# Swapping residues in a nanobody against a Streptomyces DUF6197 protein

The target was a DUF6197 family protein from Streptomyces: MNHTPQVLRDAASLINEHGLYTGEQFVGPDGSYDLVAAIYQAGARILPGAFRTDAAAAIAFIKGCKRAMDAIRAFYTTLQAAYPEAHDDDEVIDTVSVWAEKGDWGPDQQPPTTSEIIGRLLRAAEALETQDSTTLAA

The starting nanobody, numbered sequentially like the target: DVQLQESGGGLVQAGGSLRLSCAASGSLAGYSYVGWWRQAPGKEREFVARITSDDETELADSVKGRFTISIDSAENTLALQMNRLKPEDTAVYYCFAIRRKLYWGQGTQVTVSS

This is the structural model for those sequences.
Amino acid sequence: MNHTPQVLRDAASLINEHGLYTGEQFVGPDGSYDLVAAIYQAGARILPGAFRTDAAAAIAFIKGCKRAMDAIRAFYTTLQAAYPEAHDDDEVIDTVSVWAEKGDWGPDQQPPTTSEIIGRLLRAAEALETQDSTTLAA
Amino acid sequence: DVQLQESGGGLVQAGGSLRLSCAASGSLAGYSYVGWWRQAPGKEREFVARITSDDETELADSVKGRFTISIDSAENTLALQMNRLKPEDTAVYYCFAIRRKLYWGQGTQVTVSS
Repeated sequence: MNHTPQVLRDAASLINEHGLYTGEQFVGPDGSYDLVAAIYQAGARILPGAFRTDAAAAIAFIKGCKRAMDAIRAFYTTLQAAYPEAHDDDEVIDTVSVWAEKGDWGPDQQPPTTSEIIGRLLRAAEALETQDSTTLAA
Repeated sequence: DVQLQESGGGLVQAGGSLRLSCAASGSLAGYSYVGWWRQAPGKEREFVARITSDDETELADSVKGRFTISIDSAENTLALQMNRLKPEDTAVYYCFAIRRKLYWGQGTQVTVSS
């Protein structure tokens, strides 16, 4: 039913195991993951070869996977004040990837550590589950 | 690496107009979106305007009706036409572009006097 919290947790596990990648593709030569790619694999349960070699095709896969996009948007909502407002899926995807590389927007950007990214994924998952519990109690 | 260079900033009286330009080293059509943001001294950066590869535009509420964003495909430049300028528009204006990574220019100063 609501897969988003588990997708975010599974993405955290993938990054913890394989490392964070911030290059031009979605998966690095050493098998590390762009944040968006980790969320996609967690949601789709597959990682097409395009994620290593063809970022445009990878974006098409991401946009075509509802579980992945729902989780990417949930993560994006934790970032909204830090970046220009994103108005479509491409902008959401790019904002999440850019935040993982550069941190909050600004002249004094401080890239997040891998631990900070993992922590935010886990807190986002917990917040969604707390929302669900609060809604049921109300 | 993508290079972005702003131009067209300056000093203008309230009610006046300026046109900012942003030249890019690669085709602007290759970006998921391009746009402008601004930052006044001591304030958070503020979204101004963006345009997507599909020519969809959005402007911040504070500038709607006064600013227009466009791409000149022949010159491969992004433009921001700023009309009816107000002192609160005073800021450094930055061009930005996103294609899996965020790129931005060095900024151009716009100063609007009363």

Every structure and binding outcome here was computed, not measured.

Trial 1. The nanobody received two swaps, Y to A at position 33 in CDR1 and R to L at position 100 in CDR3. Y33 had rested against the target's E91, while R100 had hydrogen-bonded to the target's E24 backbone and leaned on F26. The pair was predicted to weaken binding. The variant could not be placed reliably, and neither swap could be blamed individually, so the starting design remained the running best.

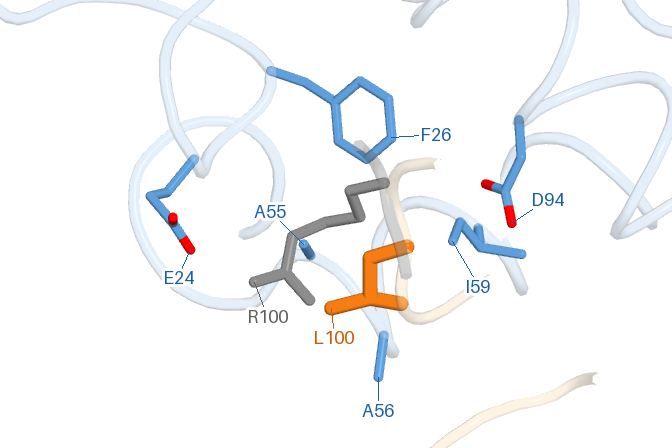
R to L at position 100 near the target's E24 and F26, with old side chains gray, new ones orange and target residues blue. Only one of the repeated predictions is pictured each time, with dashes for its possible hydrogen bonds; the text follows the consensus of the predictions, so the two can differ.

Trial 2. R to S at position 50 changed a CDR2 residue that had touched the target's H87 and formed a salt bridge with E91. Relative to the running best, this variant reduced predicted binding. Its pose was uncertain, but serine probably lacked the reach to replace arginine's contacts.

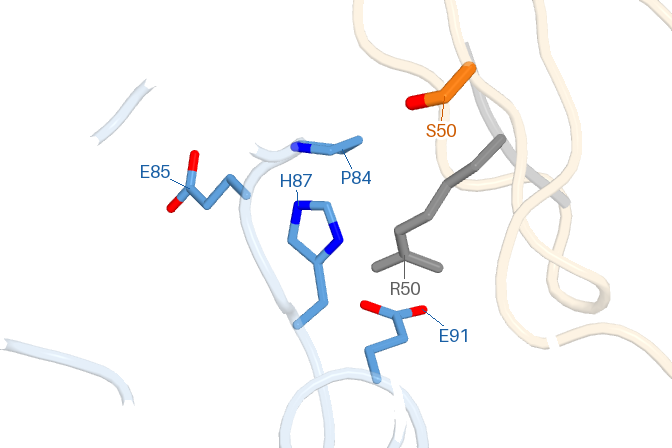
R to S at position 50, with the target's P84, E85, H87 and E91.

Trial 3. R to Y at position 50 came with T to S at position 52, also in CDR2. R50 had met the target's H87 and E91, which T52 only grazed. Together they weakened the modelled association, and no dependable pose emerged. Tyrosine's bulk may have been a poor substitute for a flexible, charged side chain, though the second swap could also have contributed.

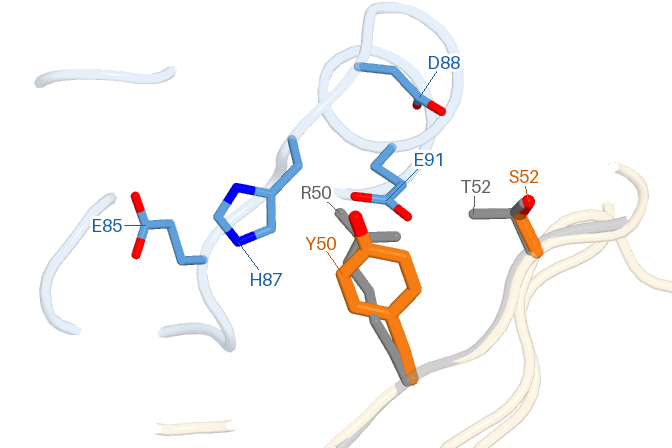
R to Y at position 50 and T to S at position 52, overlaid on the earlier pose near the target's H87 and E91.

Trial 4. The swaps were D to K at position 54 in CDR2 and K to H at position 101 in CDR3. D54 had no consistent partner, while K101 had contacted the target's T22 backbone and G23 and formed a salt bridge with E101. The pair strengthened predicted binding and became the running best. K54 formed a salt bridge with the target's D88, and H101 hydrogen-bonded to E101. Elsewhere, the nanobody's R100 gained a backbone hydrogen bond to the target's D94, and R50 lost its bridge to E91. Reversing a negative charge beside an acidic patch plausibly helped, but neither swap was tested alone.

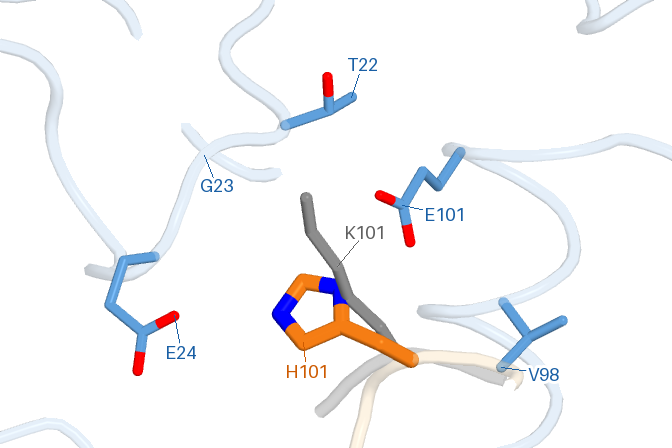
K to H at position 101, with the target's T22, G23 and E101.

Trial 5. In CDR3, I to S at position 98 accompanied R to L at position 100. I98 had lain against the target's D94 and W105. R100 by now hydrogen-bonded to the target's E24 and Q25 backbone, touched F26 and I59, and formed a salt bridge with D34. This variant lowered expected binding and was dropped. Its placement was unclear, but leucine could not have supplied arginine's polar side-chain contacts, a possible reason for the loss.

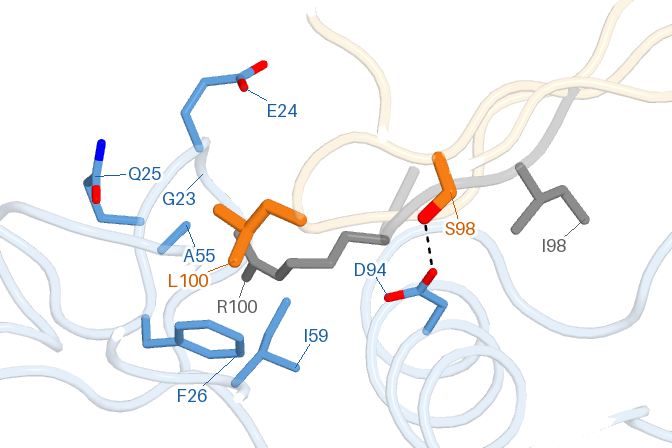
R to L at position 100 and I to S at position 98, near the target's E24, Q25, F26 and D94.

Trial 6. R to G at position 50 was paired with F to L at position 96 in CDR3. In the running best, R50 lay against the target's P84 and hydrogen-bonded to H87 and the E85 backbone, while F96 met the target's W105. The modelled association became far weaker, with no trustworthy pose. Losing either the arginine's hydrogen bonds or the aromatic contact could have been costly.

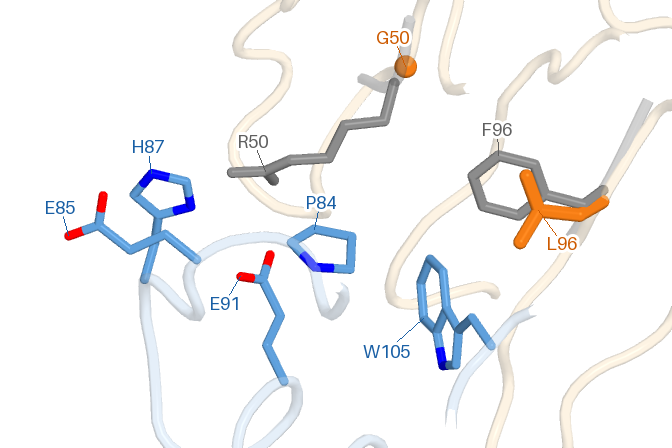
R to G at position 50 and F to L at position 96, with the target's P84, E85, H87 and W105.

Trial 7. S to R at position 32 replaced a CDR1 serine that had nestled against the target's E91 and D94, hydrogen-bonding to the latter. The swap was predicted to weaken binding and was not kept. R32 did form salt bridges with the target's D90 and D94, but the nanobody's R100 lost its backbone bond to D94. Arginine may have been too large here, although the contacts did not clearly explain the result.

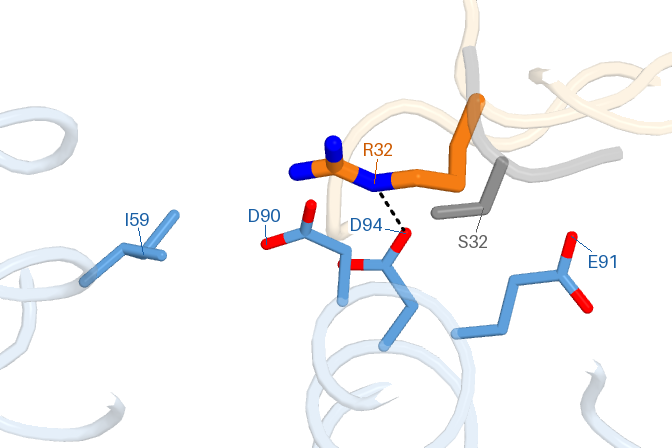
S to R at position 32, with the target's D90, E91 and D94.

Trial 8. R to A at position 50 trimmed the side chain that had engaged the target's P84, E85 and H87. Compared with the running best, predicted binding fell sharply. No reliable pose was found, but this lone swap supported the inference that arginine's reach and hydrogen bonding mattered here.

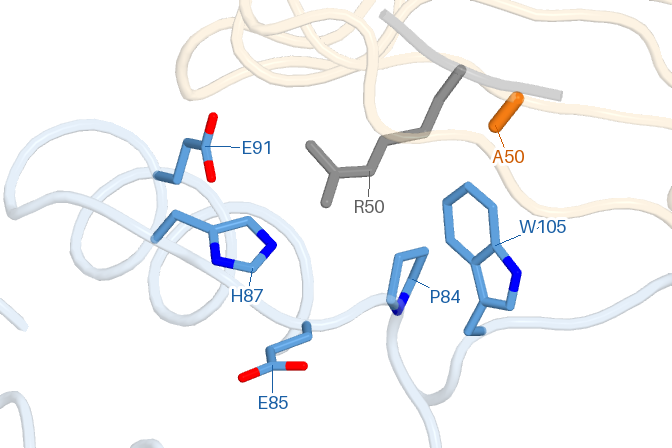
R to A at position 50, with the target's P84, E85 and H87.

Trial 9. Neighboring CDR3 residues changed, R to Q at position 99 and R to I at position 100. R99 had only brushed the target's D94, whereas R100 had reached E24, Q25, F26, D34 and I59. The pair greatly weakened the computed association and left the binding geometry unresolved. Losing R100's network was a likely cause, though removing two positive charges near an acidic surface may also have hurt.

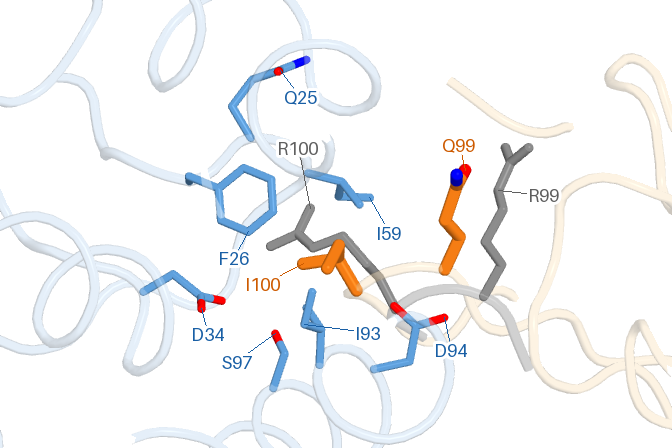
R to Q at position 99 and R to I at position 100, near the target's Q25, F26, D34 and D94.

Trial 10. S to I at position 32 came with R to G at position 99. S32 had touched the target's E91 and D94, and R99 had skimmed D94. Binding was predicted to be far weaker, and the nanobody could not be positioned with confidence. Isoleucine may have been too greasy for those carboxylates, or glycine may have loosened CDR3.

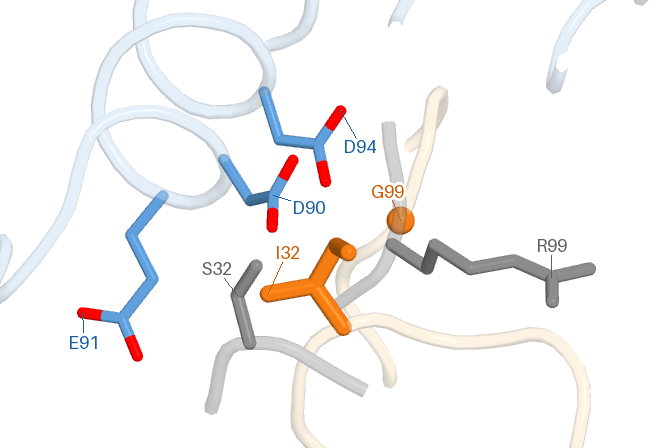
S to I at position 32 and R to G at position 99, with the target's D90, E91 and D94.

Trial 11. S to G at position 32 removed the side chain that had sat against the target's E91 and D94. This variant reduced expected binding, leaving the running best in place. G32 made no lasting contact, and the nanobody also lost contacts from R50 to the target's P84 and from E56 to H87. A small side chain here apparently helped seat the interface.

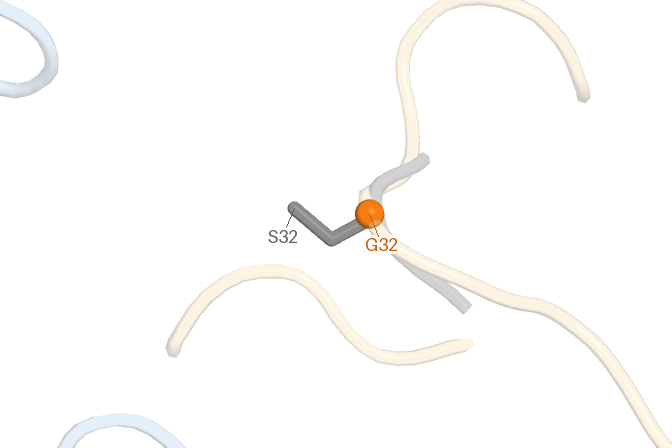
S to G at position 32, with the old binder overlaid on the new pose and no target residue near enough to draw.

Trial 12. The swaps were R to K at position 99, at the fringe of the target's D94, and R to Y at position 100, which had bonded to E24, Q25 and D34. They weakened the modelled association, and the pose was uncertain. Lysine preserved the charge at 99, so suspicion fell mainly on tyrosine, which could not form R100's salt bridge.

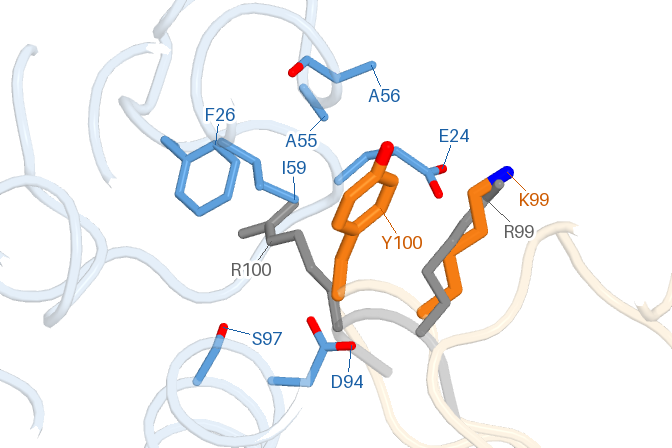
R to K at position 99 and R to Y at position 100, near the target's E24, F26 and D94.

Trial 13. S to T at position 32 was combined with I to S at position 98. S32 had contacted the target's E91 and D94, and I98 had contacted D94 and W105. The pair strengthened predicted binding and was carried forward. T32 stayed against E91 and D94 without serine's hydrogen bond, while S98 now hydrogen-bonded to D94, as did the nanobody's R99 backbone. A hydroxyl at 98 plausibly suited that carboxylate, though the credit could not be divided. Its presence here suggested that losing R100 had been the trouble in trial 5.

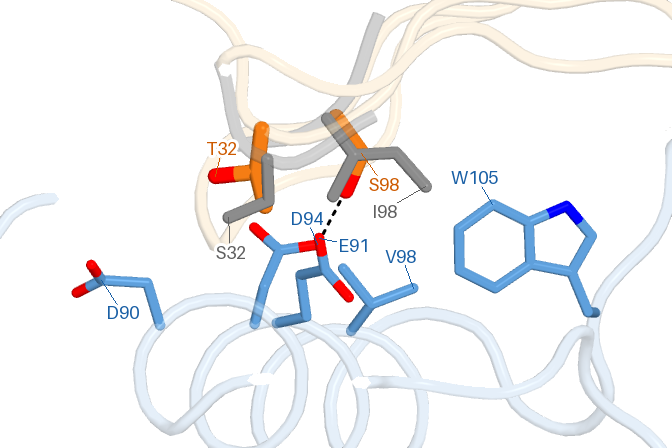
S to T at position 32 and I to S at position 98, with the target's E91, D94 and W105.

Trial 14. E to D at position 58 shortened a CDR2 side chain that had made only glancing contact with the target's P84 and E85. This variant improved predicted binding and became the running best. D58 settled against P84 and hydrogen-bonded to the target's H87. The nanobody's Y33 also gained a hydrogen bond to the target's E91, R50 gained one to the P84 backbone, and framework W37 met Y83. Since the charge was unchanged, the shorter side chain probably fitted this loop better.

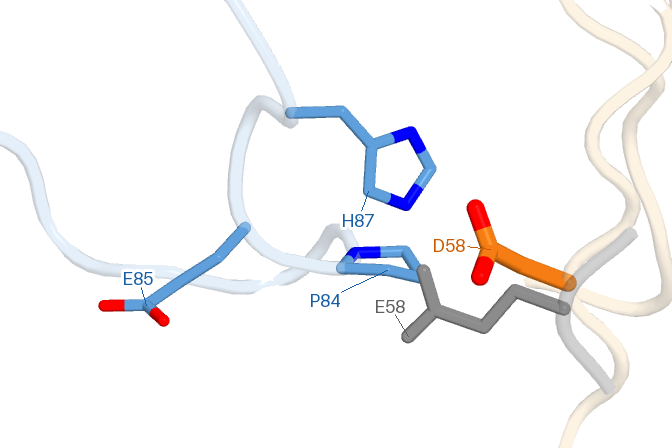
E to D at position 58, with the target's P84, E85 and H87.

Trial 15. Y to A at position 33 removed a ring that had pressed against the target's Y83, E91 and W105 and hydrogen-bonded to E91. The swap strengthened the modelled association and was kept. A33 scarcely reached Y83, but the nanobody's R50 gained hydrogen bonds to the target's Y83 and H87 while giving up its bond to the P84 backbone. Removing the ring may have made room for R50 and Y83 to meet. The same swap had accompanied a loss in trial 1, but in an earlier design and without R100.

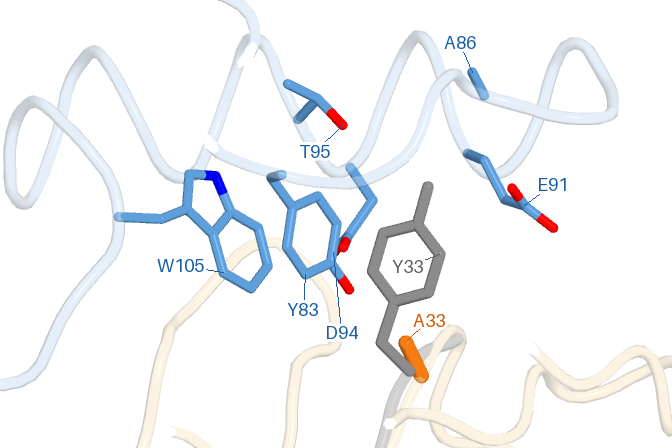
Y to A at position 33, with the target's Y83, E91 and W105.

The best design overall was the one from trial 15: DVQLQESGGGLVQAGGSLRLSCAASGSLAGYTAVGWWRQAPGKEREFVARITSKDETDLADSVKGRFTISIDSAENTLALQMNRLKPEDTAVYYCFASRRHLYWGQGTQVTVSS

It carried T32, A33, K54, D58, S98 and H101, and was predicted to bind far better than the start, with a confidently modelled interface.

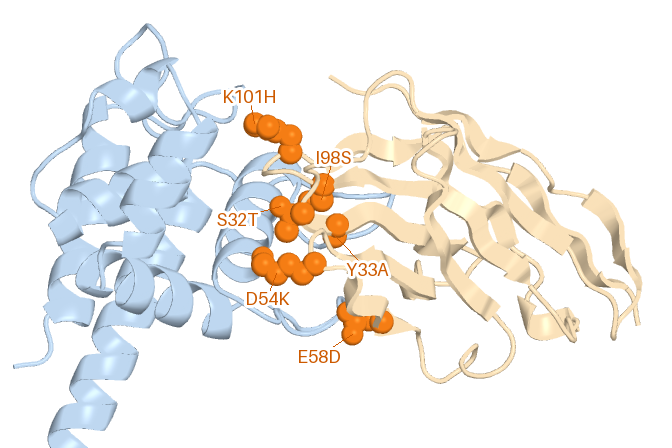
The final complex, with the target pale blue, the binder pale orange and side chains that differ from the start as orange spheres.

The predictions favored arginine at binder positions 50 and 100. R50 engaged the target's Y83, P84, E85, H87 and E91, while R100 reached E24, Q25, F26 and D34. Every variant replacing either fared worse, although R100 was never swapped alone. The binder's W37, F47, F96, L102 and W104 supplied hydrophobic contacts around the target's Y83, P84 and W105 to P107, and framework R45 bonded to the backbone of the W105 loop. Those roles rested mostly on the modelled structure.

Around that core, the predictions favored small hydroxyl side chains at binder positions 32 and 98 beside the target's D94, lysine at 54 facing D88 and D90, and histidine at 101 against E101, all introduced in pairs. Single swaps supported a short acid at 58 and, in the final setting, alanine at 33. The changes to avoid were replacing either key arginine and putting glycine or a bulky residue at 32, even one that added salt bridges.